# Shaping a nanobody against an NADPH-dependent FMN reductase

The target is an NADPH-dependent FMN reductase from Comamonadaceae, or possibly one domain of it. The modelled site takes in its N-terminal strand, a second strand, nearby loops and one face of a helix near the C-terminus.

Target sequence: MQIVPLDDIPSYNADLDGEAPPEPVARLKSAVAGADGLVLCSPEYNYGMPGVLKNAIDWASRPGFASPLKGKPALIMTASPGTAGGVRAQAQIRDALAATLARPLVRQHVAIANVASRIQDGRLVDAPTLDFIRAALEELLDEIALLAGARLNPSASPR

Starting nanobody: QVQLQESGGGLVQAGGSLRLSCAASGRTFSDYVMGWFRKAPGKEREFVAAIEWNFNSTYYADSVKGRFAFSRDNAKNTVYLQMNSLKPEDTAVYYCVAIRIVILVAPGFERILYWGQGTQVTVSS

Folding the sequences together gives this model.
Amino acid sequence: MQIVPLDDIPSYNADLDGEAPPEPVARLKSAVAGADGLVLCSPEYNYGMPGVLKNAIDWASRPGFASPLKGKPALIMTASPGTAGGVRAQAQIRDALAATLARPLVRQHVAIANVASRIQDGRLVDAPTLDFIRAALEELLDEIALLAGARLNPSASPR
Amino acid sequence: QVQLQESGGGLVQAGGSLRLSCAASGRTFSDYVMGWFRKAPGKEREFVAAIEWNFNSTYYADSVKGRFAFSRDNAKNTVYLQMNSLKPEDTAVYYCVAIRIVILVAPGFERILYWGQGTQVTVSS
């Protein structure tokens, strides 16, 4: 799995959206284009996704209706220190991804409540939470395989 | 893109064993989640097993847990699925896949990114 941090991506500006976009944008778009599936990891700020995540979606959604996000399976994971686990960020991210023609998974949301109590030594250690995330990742893999039906090689089994 | 070649399928009696092989060419496995899926007649395609490239991260469907084991040979660029204690319900076409997952991480989520397979939990016996 490849992690792409979003903090060096300049604010979306249509005047910069040409044949030679800024290098961090080109890196983001290349990574999304080469991915079979995405995981979007976000806190919730002010009942929504952080501005840097929305900015990344704005860039990665270009060109409109033909972007690297089009048709891309995506798992959304949110977390908060409170009891809701970022459910409003979940809704906002899901709506933004739908507008880009991406494919956010239809499943029970990965919205991690009380996240500070689940971390030890800088790592998520809560076993029920880890099992829930693992199950969500398995569903992402299954969705990727479903969409990629023609790319699977059937020669591994008897006919 | 990576090219995959499955082998090792066949006919076996219930309770028997098979080892499936998936050899890659063109690229190494290090950038991929390697997985096995299966499709039985009259059933939807289902996840069987996956391995994350960090050596400590294997995933199995509940229906195969304890019976199937994923392994790899880096020198041969090949992954294996050892299928033991086979049941009639395991009859299917088995597919090997190489999956690239990209994680888009908003600032402030970094504290959660270290979830997963790298932390040893020891419970005293």

Residues are numbered sequentially along each chain, without an antibody scheme. At the start, the binder's CDR3 runs between the two target strands, forming backbone hydrogen bonds with both. Every structure and outcome here is computed, and none has been confirmed by experiment.

## 1. N54Y

Applied to the starting binder, N54Y is predicted to benefit binding. Asn54, in CDR2, has no stable contact with the target, whereas tyrosine rests against the target's Met1 and Ile3. Its ring probably covers this hydrophobic patch as a short amide cannot. The binder's Ser57 also gains a hydrogen bond to target Arg134. The replacement is kept.

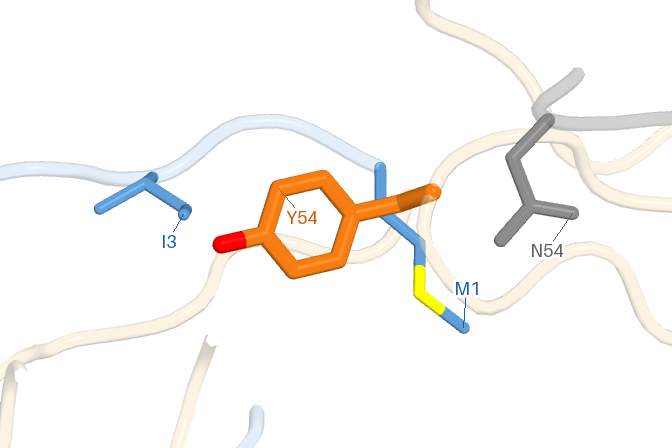
N54Y, with the old binder overlaid on the new pose, the old side chain in gray, the new one in orange and target Met1 and Ile3 in blue. Only one of the repeated predictions is pictured each time, with dashes for its possible hydrogen bonds; only those that persist from model to model count as bonds in the text.

## 2. W53D

With W53D added, the binder is expected to bind far better. Neither residue at this CDR2 position touches the target consistently, so direct contacts do not explain the gain. It may be indirect: framework residues Phe37, Glu44 and Phe47 now meet Ile144, Leu146 and Leu141, respectively, on the target helix. W53D/N54Y becomes the best design so far.

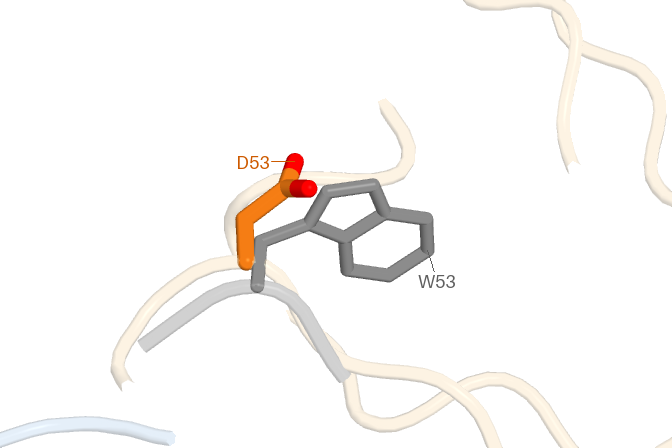
W53D, with no target residue near enough to be drawn.

## 3. F55E

For the F55E mutant, predicted binding strength shrinks sharply. In CDR2, Phe55 lies against target Met1, while glutamate forms a salt bridge with target Arg123 in a shifted pose. The binder's Tyr54 leaves target Ile3, and its framework loses part of its hold on the helix. The charge pair seems poor compensation for that packing, and Phe55 stays.

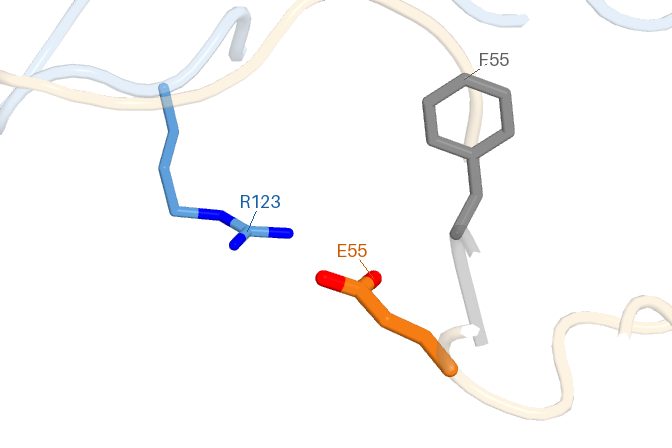
F55E beside target Arg123, with the old binder overlaid on the new pose.

## 4. P107D

P107D is predicted to be detrimental to binding. Pro107, in CDR3, sits against target Asp7 and Val52, but aspartate only grazes the target's Pro43, Tyr45 and Val52. Losing a rigid, nonpolar ring and placing a negative charge near an acidic residue could both contribute. The replacement is dropped.

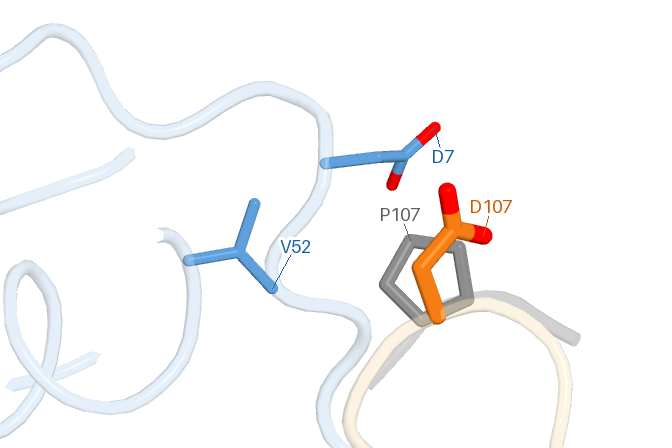
P107D with target Asp7 and Val52.

## 5. V33F

With V33F in place, modelled binding is about the same. Val33, in CDR1, touches target Met1. Phenylalanine keeps that contact and also reaches target Leu141, so there appears to be room for a ring but little reward for it. Valine is retained.

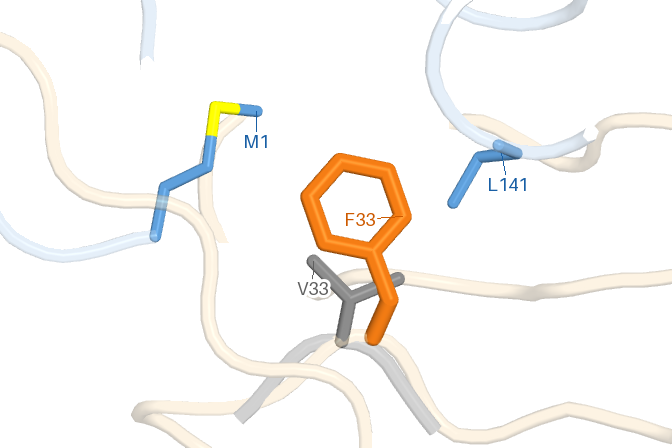
V33F with target Met1 and Leu141.

## 6. Y114L

For Y114L, the computed strength of binding falls. Tyr114, at the end of CDR3, leans on target Arg123, whereas leucine only brushes that residue and the adjacent Gly122. A shorter, branched side chain may lack the reach for this target loop. The best design so far is unchanged.

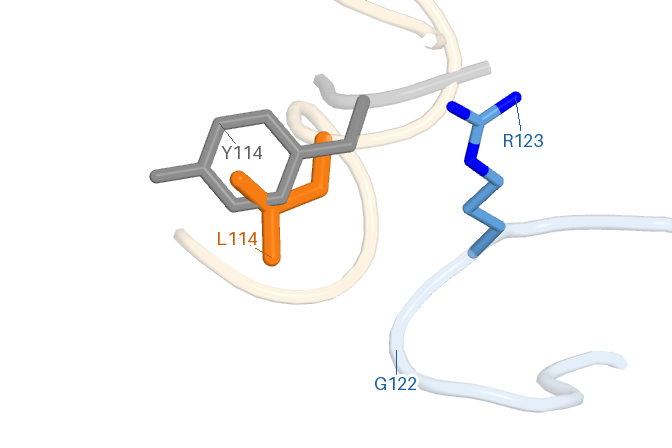
Y114L with target Gly122 and Arg123.

## 7. S57D

Applied to this binder, S57D is predicted to be highly detrimental. In the best design so far, Ser57 of CDR2 makes only marginal contact with target Arg134. Aspartate forms a salt bridge there, but the framework contacts that arrived with W53D disappear. The local attraction may come at the expense of the wider fit along the helix, and serine stays.

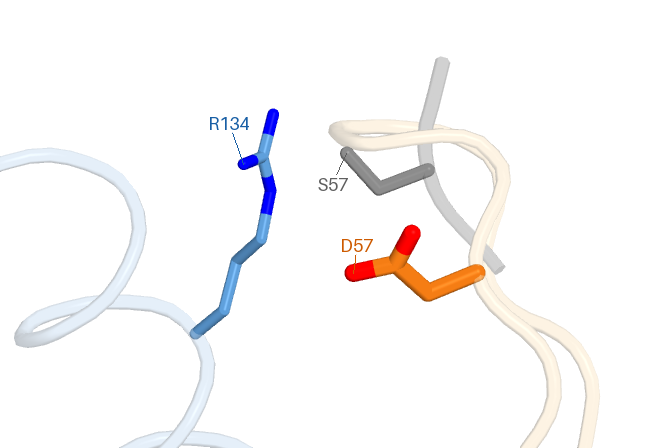
S57D with target Arg134.

## 8. F55L/A106V/Y114R

With F55L/A106V/Y114R in place, the binder is expected to bind better. Leu55 keeps phenylalanine's contact with target Met1. In CDR3, Val106 retains alanine's backbone hydrogen bond to target Cys41 and its contact with target Pro43, and adds the target's Ser42, Pro50, Val52 and Leu53. Valine appears to fill this largely nonpolar pocket more fully.

Binder Arg114 lies against target Arg123, as tyrosine did, and gains a backbone hydrogen bond with target Leu124. This mutant alone cannot divide the credit. All three replacements are carried forward.

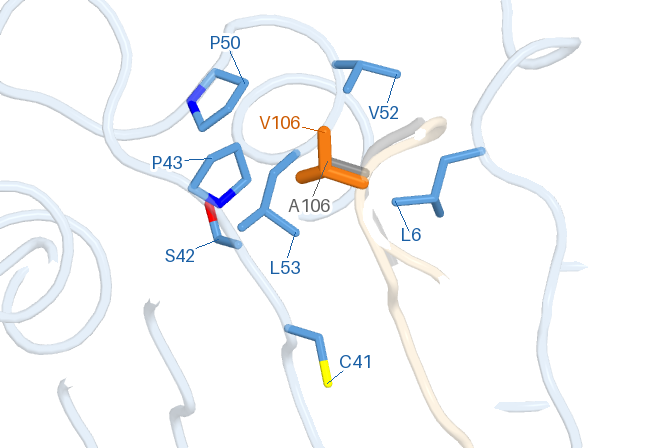
A106V among target Leu6, Cys41, Ser42, Pro43, Pro50, Val52 and Leu53.

## 9. R114Y

For the R114Y reversion, predicted binding weakens. Tyrosine preserves both the packing against target Arg123 and the backbone bond with target Leu124, so that bond does not require arginine. Farther away, binder Ser57 loses its hydrogen bond to target Arg134. The comparison isolates a contribution from Arg114, although its own contacts do not show why. Arginine stays.

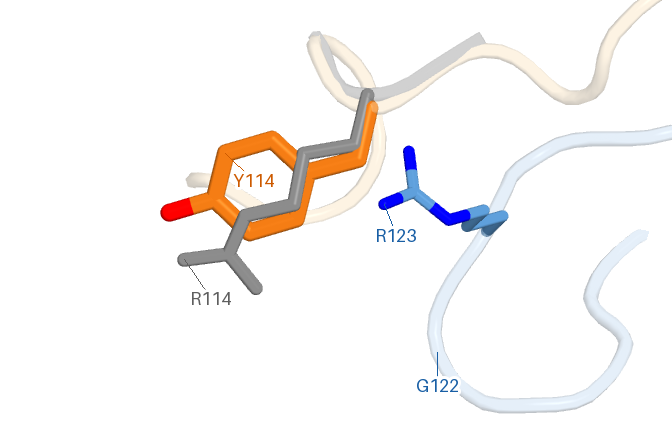
R114Y with target Gly122 and Arg123.

## 10. D31T/P107M/F109W

Together, D31T/P107M/F109W are predicted to harm binding greatly. Thr31, in CDR1, keeps aspartate's backbone bond with target Met1. In CDR3, Met107 still touches target Asp7 but loses target Val52. Trp109 gives up phenylalanine's contact with target Tyr45, keeps target Pro43 and adds the target's Cys41, Ser42, Met77 and Ala79.

A broader footprint evidently does not guarantee a better design. No single replacement can be blamed, and none is kept.

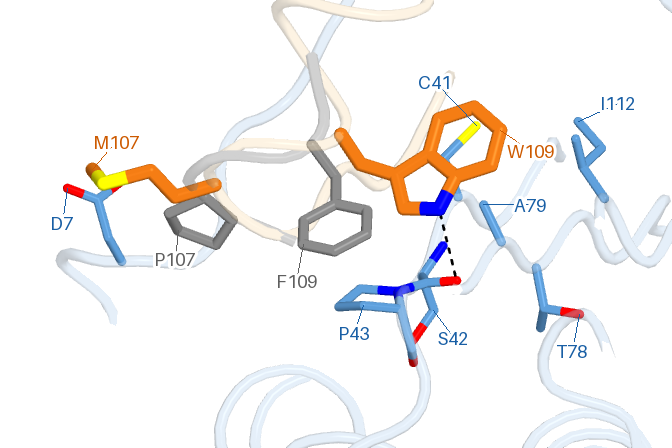
F109W and P107M with target residues including Asp7, Cys41, Ser42, Pro43 and Ala79.

## 11. L55G/S57Q/P107R

With L55G/S57Q/P107R in place, modelled binding is far worse. Gly55 loses leucine's contact with target Met1, and the binder's neighboring Tyr54 lets go of it too. Gln57 keeps serine's hydrogen bond to target Arg134 and adds packing there. Arg107 forms a salt bridge with target Asp7 but gives up proline's contact with target Val52. Lost hydrophobic packing may outweigh the polar gains, though the effects cannot be separated. The mutant is set aside.

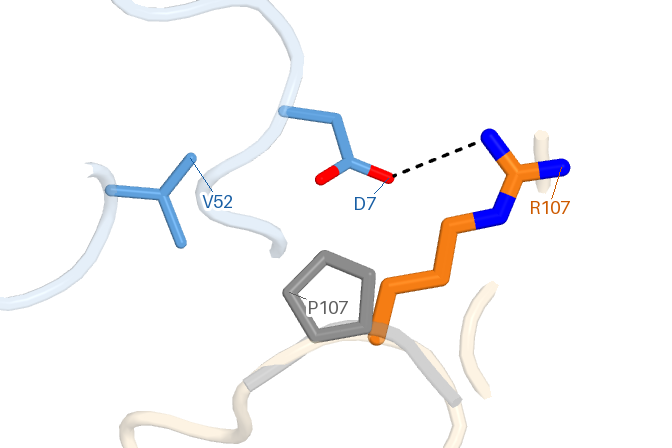
P107R with target Asp7 and Val52.

## 12. V33T/L113F/R114K

For V33T/L113F/R114K, expected binding strength drops steeply. Thr33 only skims target Met1, where valine sat firmly. In CDR3, Phe113 extends leucine's contact with target Cys41 to target Met77 and Thr78. Lys114 hardly reaches target Arg123 and lacks the backbone bond with target Leu124. Positive charge alone may be insufficient at position 114, but the other replacements cloud that reading. All three are discarded.

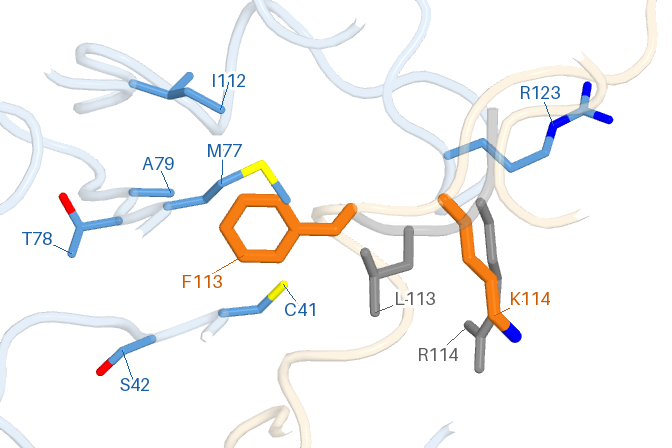
L113F and R114K with target residues including Cys41, Met77, Thr78 and Arg123.

## 13. L104W

Applied to the best design so far, L104W is predicted to be strongly detrimental. Leu104, in the CDR3 strand, nestles against target Leu6 and Leu40. Tryptophan keeps these contacts and the backbone bonds with target Val39 and Cys41, while reaching others, including the target's Leu28, Val32 and Leu53.

The surroundings are hydrophobic, but the large ring may strain the fit. Elsewhere, binder Leu55 leaves target Met1 and binder Phe37 leaves target Ile144. Leucine is retained.

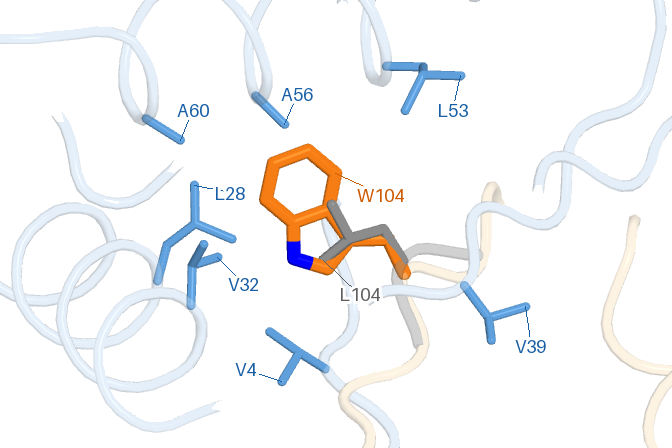
L104W among target Val4, Leu28, Val32, Val39, Leu53, Ala56 and Ala60.

## 14. Y54P/L104H/L113V

With Y54P/L104H/L113V in place, the binder is expected to bind far worse. The complex cannot be modelled reliably, so the new contacts are unknown. Proline removes the ring that covered target Met1 and Ile3, histidine puts a polar group where leucine met target Leu6 and Leu40, and valine shortens the side chain that touched target Cys41. Any of these could matter, and none is carried forward.

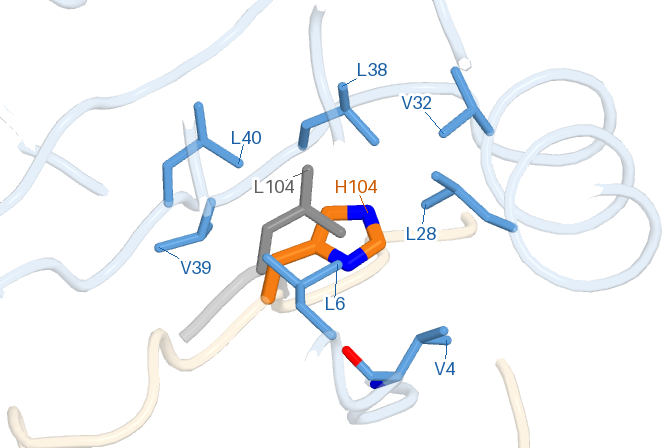
L104H with target Val4, Leu6, Leu28, Val32, Leu38, Val39 and Leu40.

## 15. Y54F

For Y54F, computed binding strength shrinks greatly. Without the hydroxyl, this CDR2 ring still meets target Met1 but loses target Ile3, and several framework contacts with the helix vanish. Tyr54 shows no hydrogen bond to the target, so the contacts only partly explain so large an effect. Tyrosine stays.

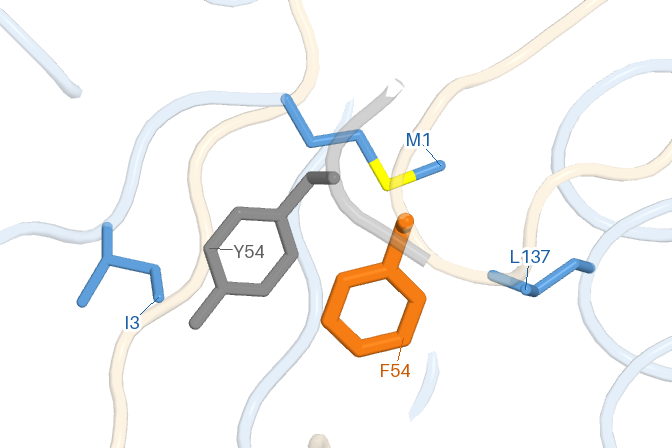
Y54F with target Met1, Ile3 and Leu137.

## 16. I101T

I101T is predicted to be very damaging to binding. Ile101, in CDR3, touches both target Met1 and target Ile144, linking the N-terminus to the helix. Threonine keeps the first contact and the backbone bond with target Gln2, but no longer reaches the helix. It is probably too small and polar for this gap, and isoleucine remains.

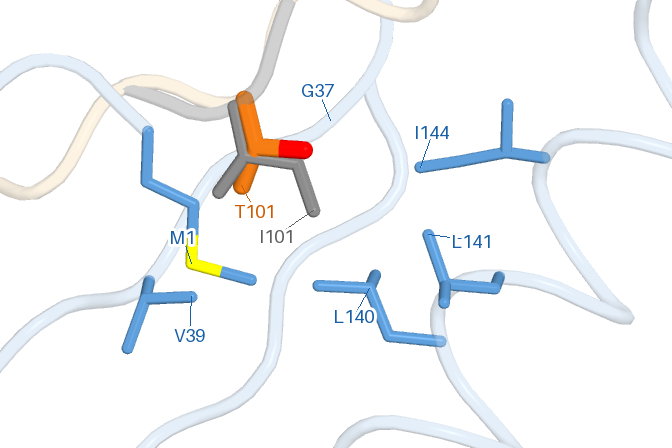
I101T among target Met1, Gly37, Val39, Leu140, Leu141 and Ile144.

## 17. Y59E

With Y59E in place, modelled binding is much weaker. Tyr59, in CDR2, lies along the target's Arg134, Leu137, Glu138 and Leu141. Glutamate loses this packing and brings a negative charge close to target Glu138, probably adding repulsion. The replacement is rejected.

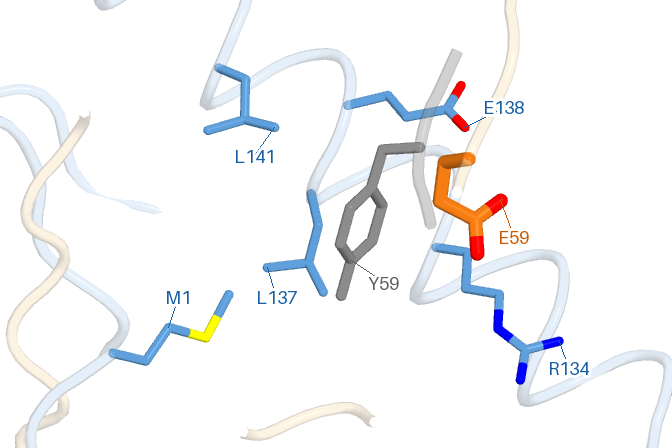
Y59E with target Met1, Arg134, Leu137, Glu138 and Leu141.

## The final design

The best design overall is mutant 8, which carries W53D/N54Y/F55L/A106V/Y114R. It is predicted to bind far better than the starting nanobody, with a confidently modelled interface.

Final sequence: QVQLQESGGGLVQAGGSLRLSCAASGRTFSDYVMGWFRKAPGKEREFVAAIEDYLNSTYYADSVKGRFAFSRDNAKNTVYLQMNSLKPEDTAVYYCVAIRIVILVVPGFERILRWGQGTQVTVSS

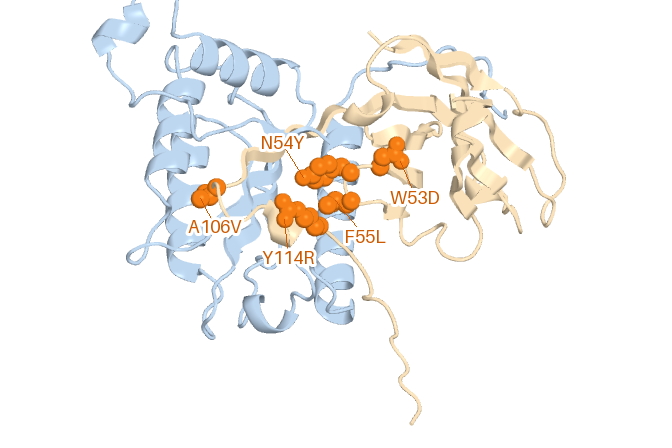
The final complex, with the target in pale blue, the binder in pale orange and the side chains that differ from the start as orange spheres.

## What this target wants from a binder

The predictions favor a CDR3 whose residues 100 to 106 pair through their backbone with the target's strands. The preferred side chains are nonpolar and moderate in size: isoleucine at 101, leucine at 104 and proline just beyond, at 107. Valine appears to suit the pocket at 106, although it is never tested alone. At 114, arginine is favored over tyrosine, and tyrosine over leucine.

In CDR2, the models prefer Tyr54 and a hydrophobic residue at 55 over the target's N-terminus, with Ser57 and Tyr59 against its helix. Aspartate at 53 is strongly preferred to tryptophan despite making no steady contact.

The predictions argue against acidic residues at binder positions 55, 57, 59 and 107, a small polar residue at 101 and a bulky ring at 104. They also favor keeping framework Phe37, Glu44 and Phe47 seated on the target helix, since many poorer mutants loosen those contacts, even some that gain a salt bridge.